Nanobody replacements against a JAB domain-containing protein

The target is a JAB domain-containing protein from Candidatus Lokiarchaeota, possibly a single domain of it: MEIKYEKDLIFFIEQNLFEGLVACVDAASPNEACGLIFGEVEETKVEGGFQYHYIAKIFECFESSEKSPVSFLIDNLELLNEKFEHAYNKHKLNLISIFHSHPGGSYPSGVDTRNMEYLDDCGNKAFKNQIWTIMDASTKELNGYIYLQNEFLQINVQKKE

The starting binder is a nanobody (VHH) of 114 residues: QVQLVESGGGLVQVGGSLRLSCVVSGSDFGLFDIGWYRQAPGKRREMVADIPGYSMTEYAGSVKGRFTISRDNAKKTSYLQMNNVKPEDTGVYYCRLVLFGEYWGQGTQVTVSS

Folding the sequences together gives this model.
Amino acid sequence: MEIKYEKDLIFFIEQNLFEGLVACVDAASPNEACGLIFGEVEETKVEGGFQYHYIAKIFECFESSEKSPVSFLIDNLELLNEKFEHAYNKHKLNLISIFHSHPGGSYPSGVDTRNMEYLDDCGNKAFKNQIWTIMDASTKELNGYIYLQNEFLQINVQKKE
Amino acid sequence: QVQLVESGGGLVQVGGSLRLSCVVSGSDFGLFDIGWYRQAPGKRREMVADIPGYSMTEYAGSVKGRFTISRDNAKKTSYLQMNNVKPEDTGVYYCRLVLFGEYWGQGTQVTVSS
């Protein structure tokens, strides 16, 4: 999979899964929520190249903590491996997004951008080309971002019924 | 603390076979991407084969069809089966593990003789 442009990416999430994100965010308040989204990435040939559809299937909400998403994952490797193994063995799903919330705004912070770069460049293929989904805890606006060609770029997020 | 021990190196005749092992302790194994690298004298260390936890296995072109990488998660072990070896396969072979950092073993010498 060779992704060149953020416009070639669409993140799809069904309403029921979106409501799961909202519930995770509300349960974590006033702390930031954190979780993992497992799903499928489909490559579709279009004129002039490919479009990549990230299709959300399963959301795992983590218990609230003061840790950043990356710090939480590093400190909880056994839990992380259990979630990956369950998603893959039971459903043939891979990690496609790392999710968290902010008290206000759905844009990456400076810490978020360093963490995105860290995970994309860490050398483990499970974390390459991940979509970072960020929810504004107050408005429930959901945006998605990718680290691509040394830049942090917003991608198209589509909610489906 | 993650620790890696390679074994199985030695002298092998051209056209022969050898099996290398990398045993890992001190961490969960399934999430790690595991690779074998080699270094000949005077050359840079190069990738030989890579078997990610949750992605496709990859091989260097020079070993494709002759070498097979595998992993046994229950035994926390990766294997490199080397078949039809050639003189250019001579070098020190290293196991590499990657998750949120990288770890290397101390290497095992493979010497291919005619």

The site on the target is mostly helical. One stretch runs from Leu73 to Tyr88 and includes Leu77, Leu80, Asn81 and Phe84. Another runs from Tyr118 to Phe127 and includes a short loop at Gly123 and Asn124, followed by Lys125. The nanobody meets this surface with all three of its binding loops, CDR1, CDR2 and CDR3.

All structures and binding effects described here are computed, and none has been measured. Residues are numbered sequentially along each chain, without an antibody numbering scheme. Every replacement is in the binder, and each mutant is built from and compared with the reference, the leading design at that point.

1. What does S27W, in CDR1, do to the starting design? Predicted affinity is essentially unchanged, and the starting design remains the reference. The binder's Ser27 has no lasting contact with the target, whereas tryptophan reaches the target's Leu77. An aromatic ring against a leucine is a reasonable hydrophobic pairing, but this added contact brings no clear benefit.

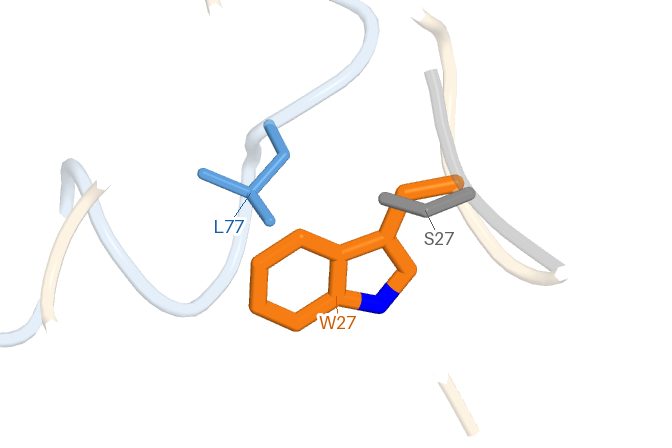
Close-up of S27W with the target's Leu77, showing the old side chain in gray, the new one in orange and the target in blue. In every panel, a dashed line is a polar contact in that particular model; the description keeps to bonds found in a majority of the models.

2. How does D28P, at the next CDR1 position, compare? Predicted affinity rises sharply, and this mutant becomes the reference. The binder's Asp28 lies against the target's Glu78 and hydrogen-bonds to its backbone. Proline gives up that bond but rests against the target's Leu77, Glu78 and Asn81, while the binder's Leu99 gains contact with the target's Phe127. The gain may come from removing a negative charge beside a glutamate, from laying a nonpolar ring on the helix, or from stiffening the loop.

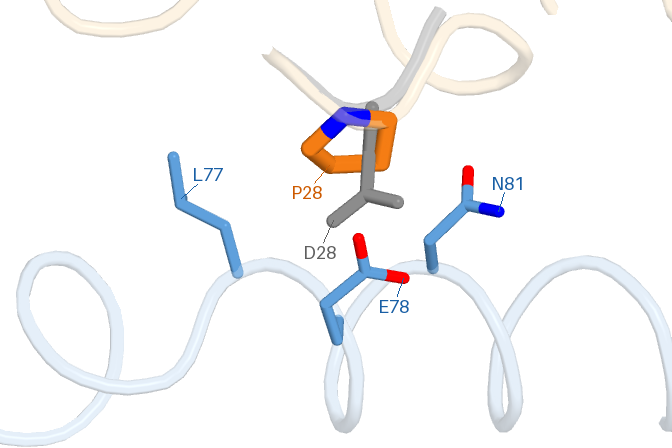
Close-up of D28P with the target's Leu77, Glu78 and Asn81.

3. What is the effect of L31M in CDR1? Predicted affinity falls, so the reference stands. The binder's Leu31 sits against the target's Leu80 and Phe84, and its backbone hydrogen-bonds to Asn81 and Asn124. Methionine keeps all of this and also presses against the target's Asn81 and Phe127, so the contacts do not explain the loss. One possibility is that a long, flexible side chain pays more to be held in place.

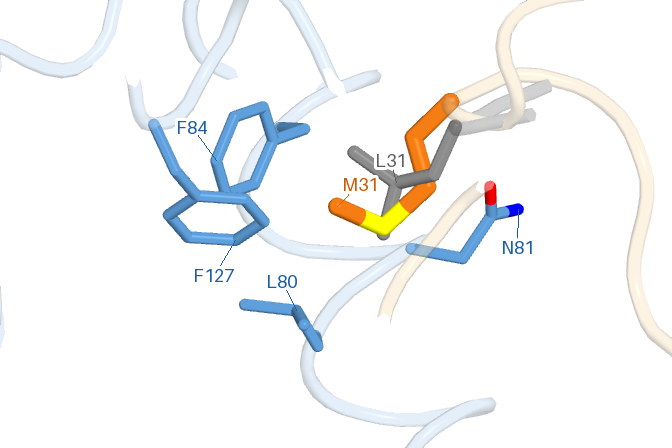
Close-up of L31M with the target's Leu80, Asn81, Phe84 and Phe127.

4. What happens with L99N in CDR3? Predicted affinity falls steeply, and the mutant is set aside. The binder's Leu99 lies against the target's Leu77, Asn124 and Phe127. Asparagine holds no consistent contact there, and the nanobody adopts a different pose. The two side chains are similar in size, which suggests that a polar amide is a poor substitute for a hydrocarbon on this largely hydrophobic patch.

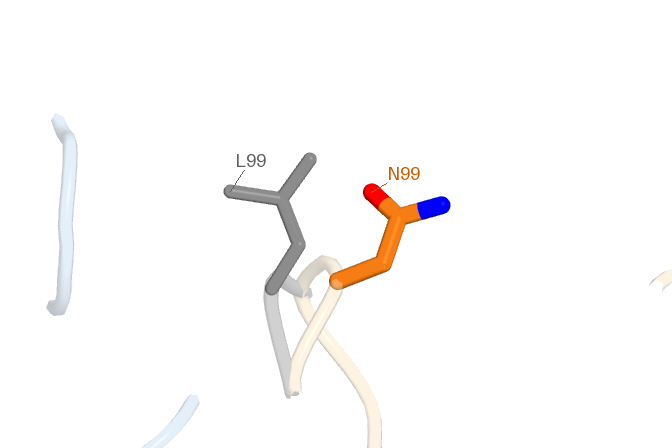
Close-up of L99N, with the reference overlaid on the mutant's pose and no target residue near enough to be drawn.

5. How do L31S, D50S, V98T and F100E act together? There is a large fall in predicted affinity, and the reference is kept. The mutant cannot be placed on the target with confidence, so only the old contacts can be read. Besides the binder's Leu31, the replacements remove Asp50, which forms a salt bridge with the target's Lys125, and Val98, which lies along the target's Gly123 and Asn124. They also remove Phe100, whose ring sits among the target's Leu73, Ile74, Leu77, Leu80, Leu119 and Phe127. Burying a glutamate there would probably be costly, but no single replacement can be blamed.

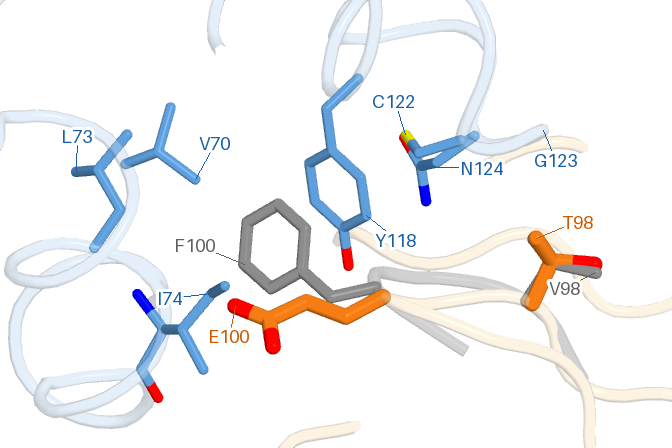
Close-up of F100E and V98T, overlaid on the reference pose, with the target's Val70, Leu73, Ile74, Tyr118, Cys122, Gly123 and Asn124.

6. What does L31I do in CDR1? Predicted affinity rises, and Ile31 joins Pro28 in the new reference. Isoleucine preserves leucine's contacts with the target's Leu80 and Phe84 and the backbone hydrogen bonds to Asn81 and Asn124, and it now also leans on Asn81. Elsewhere, the binder's Ser55 loses touch with the target's Lys125. Methionine made the added Asn81 contact too, so the advantage more likely lies in isoleucine's compact shape, branched next to the backbone.

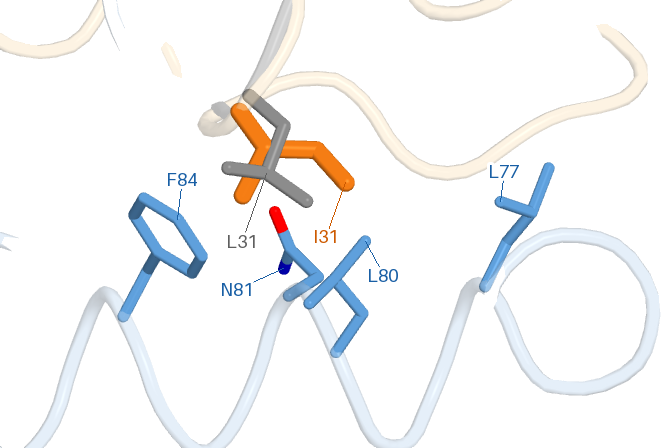
Close-up of L31I with the target's Leu77, Leu80, Asn81 and Phe84.

7. How does L99V fare in CDR3? Predicted affinity falls a long way, and the binder keeps Leu99. In this reference, the leucine rests on the target's Asn124 and Phe127, while valine meets only Leu77. The backbone hydrogen bond from the binder's Ile31 to the target's Asn124 also disappears. Valine is hydrophobic but shorter, so reach appears to matter at this position as well.

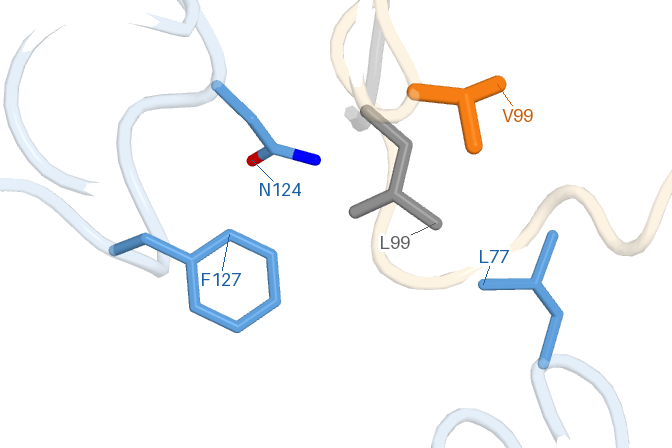
Close-up of L99V with the target's Leu77, Asn124 and Phe127.

8. What about L99T at the same position? The fall in predicted affinity is again large, and the reference does not change. Threonine only grazes the target's Cys122 and Asn124, losing leucine's contact with Phe127. The binder's Ile31 loses its backbone bond to the target's Asn124, and its Phe100 parts from the target's Leu73. As with valine, a short side chain at this position seems to unsettle the surrounding interface.

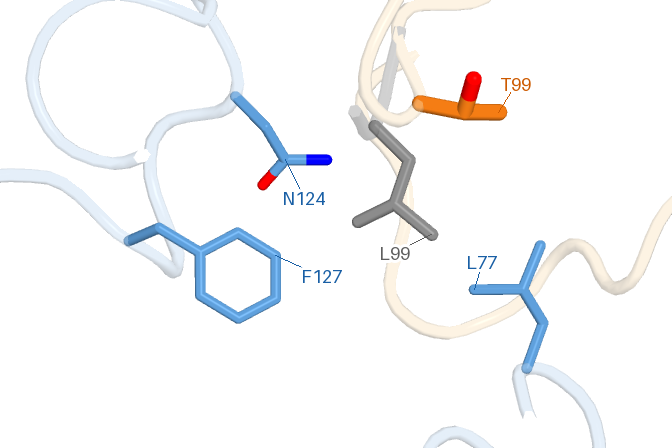
Close-up of L99T with the target's Leu77, Asn124 and Phe127.

9. What follows from L99F? Predicted affinity falls heavily, leaving Leu99 in place. Phenylalanine retains the contacts with the target's Asn124 and Phe127 and adds Leu77 and Leu80, but the binder's Phe100 loses its own contact with Leu80. The new ring may be competing with its neighbor for space. Taken together, the replacements at position 99 suggest a need for leucine's particular size and shape as well as its hydrophobicity.

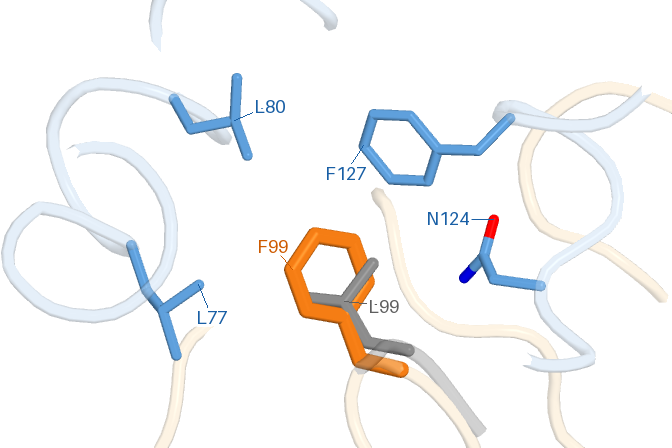
Close-up of L99F with the target's Leu77, Leu80, Asn124 and Phe127.

10. What is the result of D50E in CDR2? Predicted affinity holds about level, and the reference stays as it is. Both aspartate and glutamate form a salt bridge with the target's Lys125. The lysine's long, flexible side chain can presumably adjust to either length of acid.

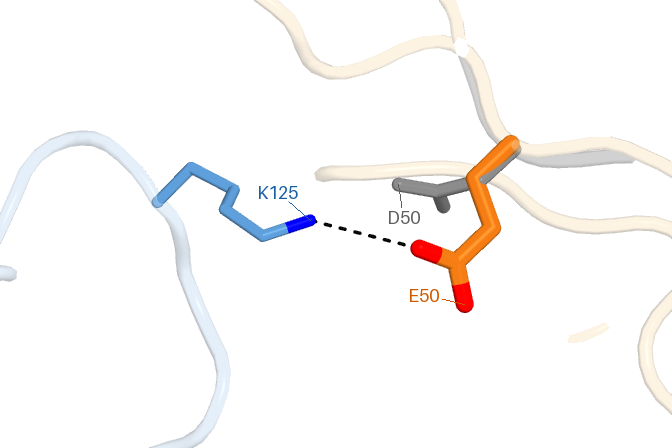
Close-up of D50E with the target's Lys125.

11. What happens when D50E is combined with P52D, M56K and G101F? Predicted affinity rises, and all four replacements enter the reference. In the binder's CDR2, Glu50 keeps the salt bridge with the target's Lys125, and Asp52 lies against that lysine as proline did. Lys56, like the methionine before it, makes no regular contact. In CDR3, Phe101 brushes the target's Ile74 and Tyr118, where glycine had no lasting contact. Elsewhere, the binder's Ile31 reaches the target's Phe127, its Phe32 meets the target's Leu77, and its Tyr54 gains a backbone hydrogen bond to the target's Tyr88. The binder's Phe100 stops packing against the target's Tyr118. Extra negative charge near the lysine or the added ring could help, but the credit cannot be assigned, and D50E alone made little difference.

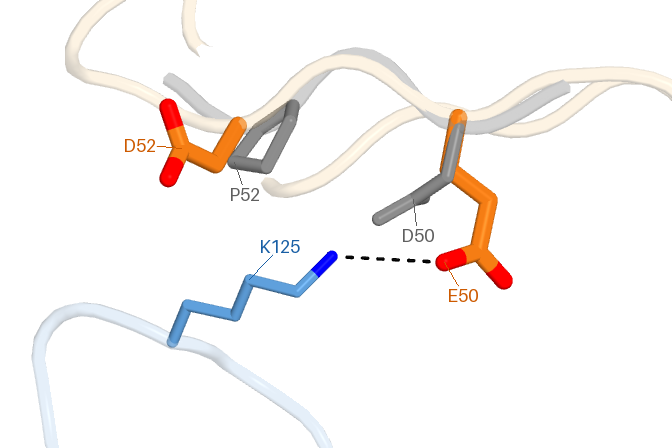
Close-up of D50E and P52D with the target's Lys125.

12. How does a mutant carrying G30R, F32N, G53P and Y54H compare? Predicted affinity falls sharply, and none of these is kept. No reliable binding arrangement emerges. In the reference, the binder's Gly30 backbone hydrogen-bonds to the target's Asn81, its Phe32 covers the target's Leu77, and its Gly53 skims the target's Phe84 and Tyr88. The binder's Tyr54 lies against the target's Phe84, Tyr88, Asn94 and Ala126, with hydrogen bonds to Tyr88 and the Leu95 backbone. Losing aromatic surface and replacing two glycines could each disturb the fit, and their effects cannot be separated.

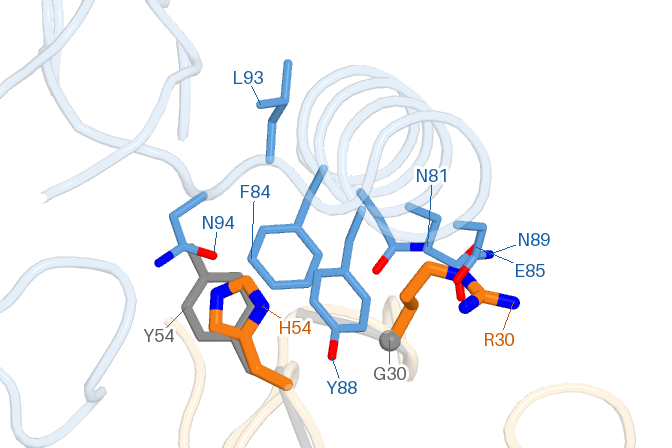
Close-up of Y54H and G30R, overlaid on the reference pose, with the target's Asn81, Phe84, Glu85, Tyr88, Asn89, Leu93 and Asn94.

13. What does G30D do on its own? It brings a large fall in predicted affinity, so the binder retains Gly30. The backbone hydrogen bond to the target's Asn81 is lost, and aspartate makes no dependable contact in return. The binder's Phe32 and Leu99 also leave the target's Leu77. Glycine may allow a backbone shape or a close approach that a side chain prevents, and the target's nearby Glu85 may repel an acid.

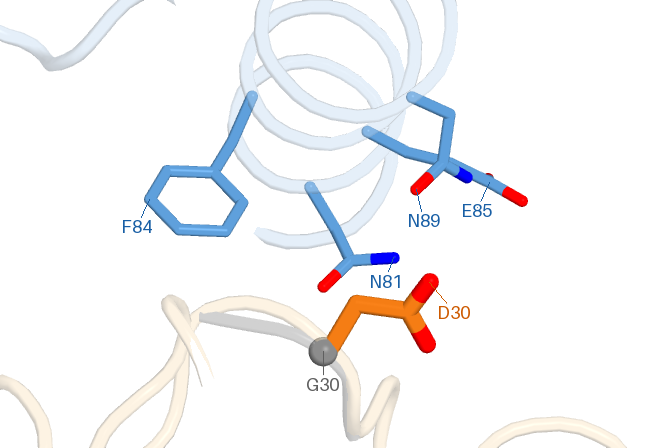
Close-up of G30D with the target's Asn81, Phe84, Glu85 and Asn89.

14. What is the combined effect of F29Y, D52T, Y54L and E58L? Predicted affinity falls far below that of the reference, which is retained. The mutant's position on the target is too uncertain to give new contacts. In the reference, the binder's Phe29 only grazes the target's Asn81, while its Asp52 and, faintly, Glu58 touch the target's Lys125. The mutant removes both acids, along with the ring and hydroxyl of the binder's Tyr54. That tyrosine is a plausible contributor, given its broad contacts, but it is never replaced alone.

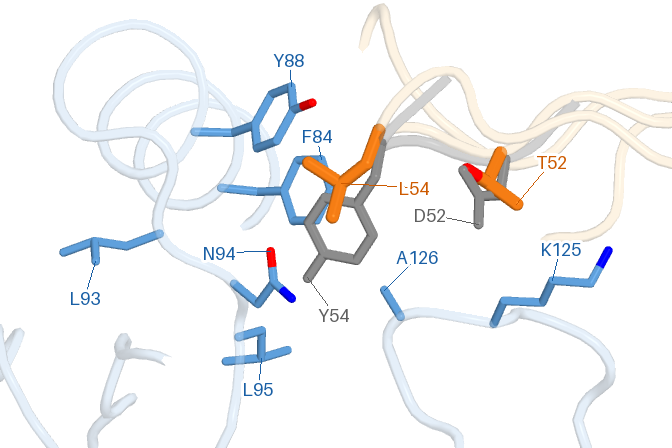
Close-up of Y54L and D52T, overlaid on the reference pose, with the target's Phe84, Tyr88, Leu93, Asn94, Leu95, Lys125 and Ala126.

15. How does L99N behave in the present reference? Once more predicted affinity falls steeply, and the replacement is dropped. Leucine's contacts with the target's Leu77, Asn124 and Phe127 vanish, asparagine finds no stable partner, and the pose shifts. The replacements adopted since mutant 4 do not appear to lessen the dependence on the binder's Leu99.

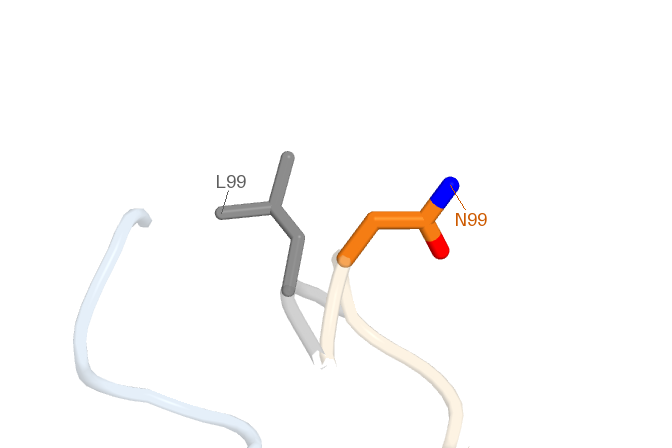
Close-up of L99N in the present reference, which is overlaid on the mutant's pose, with no target residue in drawing range.

16. What does E58R do in CDR2? Predicted affinity stays much the same, and the reference is unchanged. The binder's Glu58 has only a glancing contact with the target's Lys125, and arginine has no persistent one, which may be why reversing the charge is tolerated. The binder's Phe32 and Leu99 lose contact with the target's Leu77, as they did with G30D, so those losses alone are unlikely to explain that earlier fall.

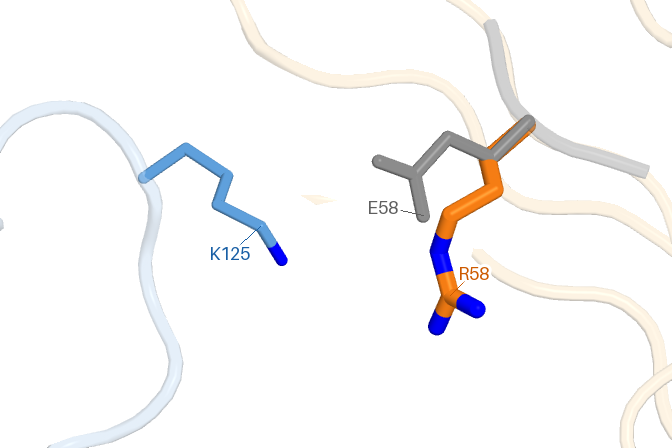
Close-up of E58R with the target's Lys125.

The best design overall is mutant 11, which carries D28P, L31I, D50E, P52D, M56K and G101F. Its predicted affinity is far above that of the starting design, and its interface is modelled with confidence.

Its sequence is: QVQLVESGGGLVQVGGSLRLSCVVSGSPFGIFDIGWYRQAPGKRREMVAEIDGYSKTEYAGSVKGRFTISRDNAKKTSYLQMNNVKPEDTGVYYCRLVLFFEYWGQGTQVTVSS

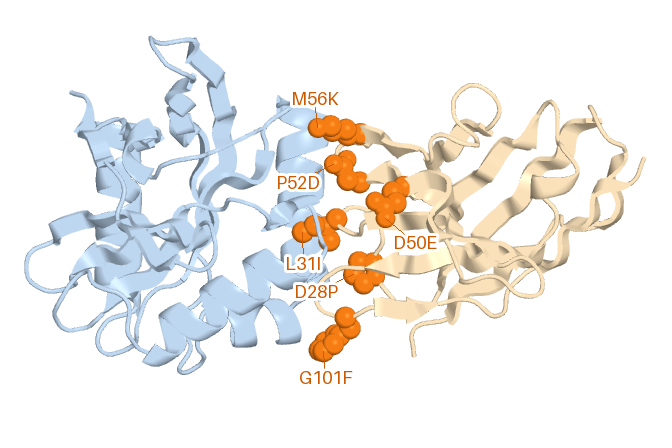
The whole final complex, with the target in pale blue, the binder in pale orange and the side chains that differ from the start as orange spheres.

For this target, the predictions favor a closely fitted hydrophobic center. The binder's Leu99 lies against the target's Leu77, Asn124 and Phe127, and shorter, larger and polar replacements all lower predicted affinity greatly. Beside it, the binder's Phe100 fills the patch around the target's Leu73, Ile74, Leu80 and Leu119, although it is not tested alone.

In CDR1, the predictions favor proline at 28 against the target's helix, glycine at 30 by the target's Asn81, and isoleucine at 31 against the target's Leu80 and Phe84. The binder's backbone hydrogen bonds to the target's Asn81 and Asn124 appear worth preserving. In CDR2, either acid at 50 pairs with the target's Lys125, and Tyr54 covers the target's Phe84 and Tyr88, though the need for these contacts is only inferred. Binder positions 27 and 58 tolerate the replacements tried.

The predictions argue against aspartate at 28 or 30, methionine at 31, and making several hydrophobic contact residues polar at once. They also caution against judging a side chain by how much it touches, since Met31 and Phe99 both add contacts while lowering predicted affinity.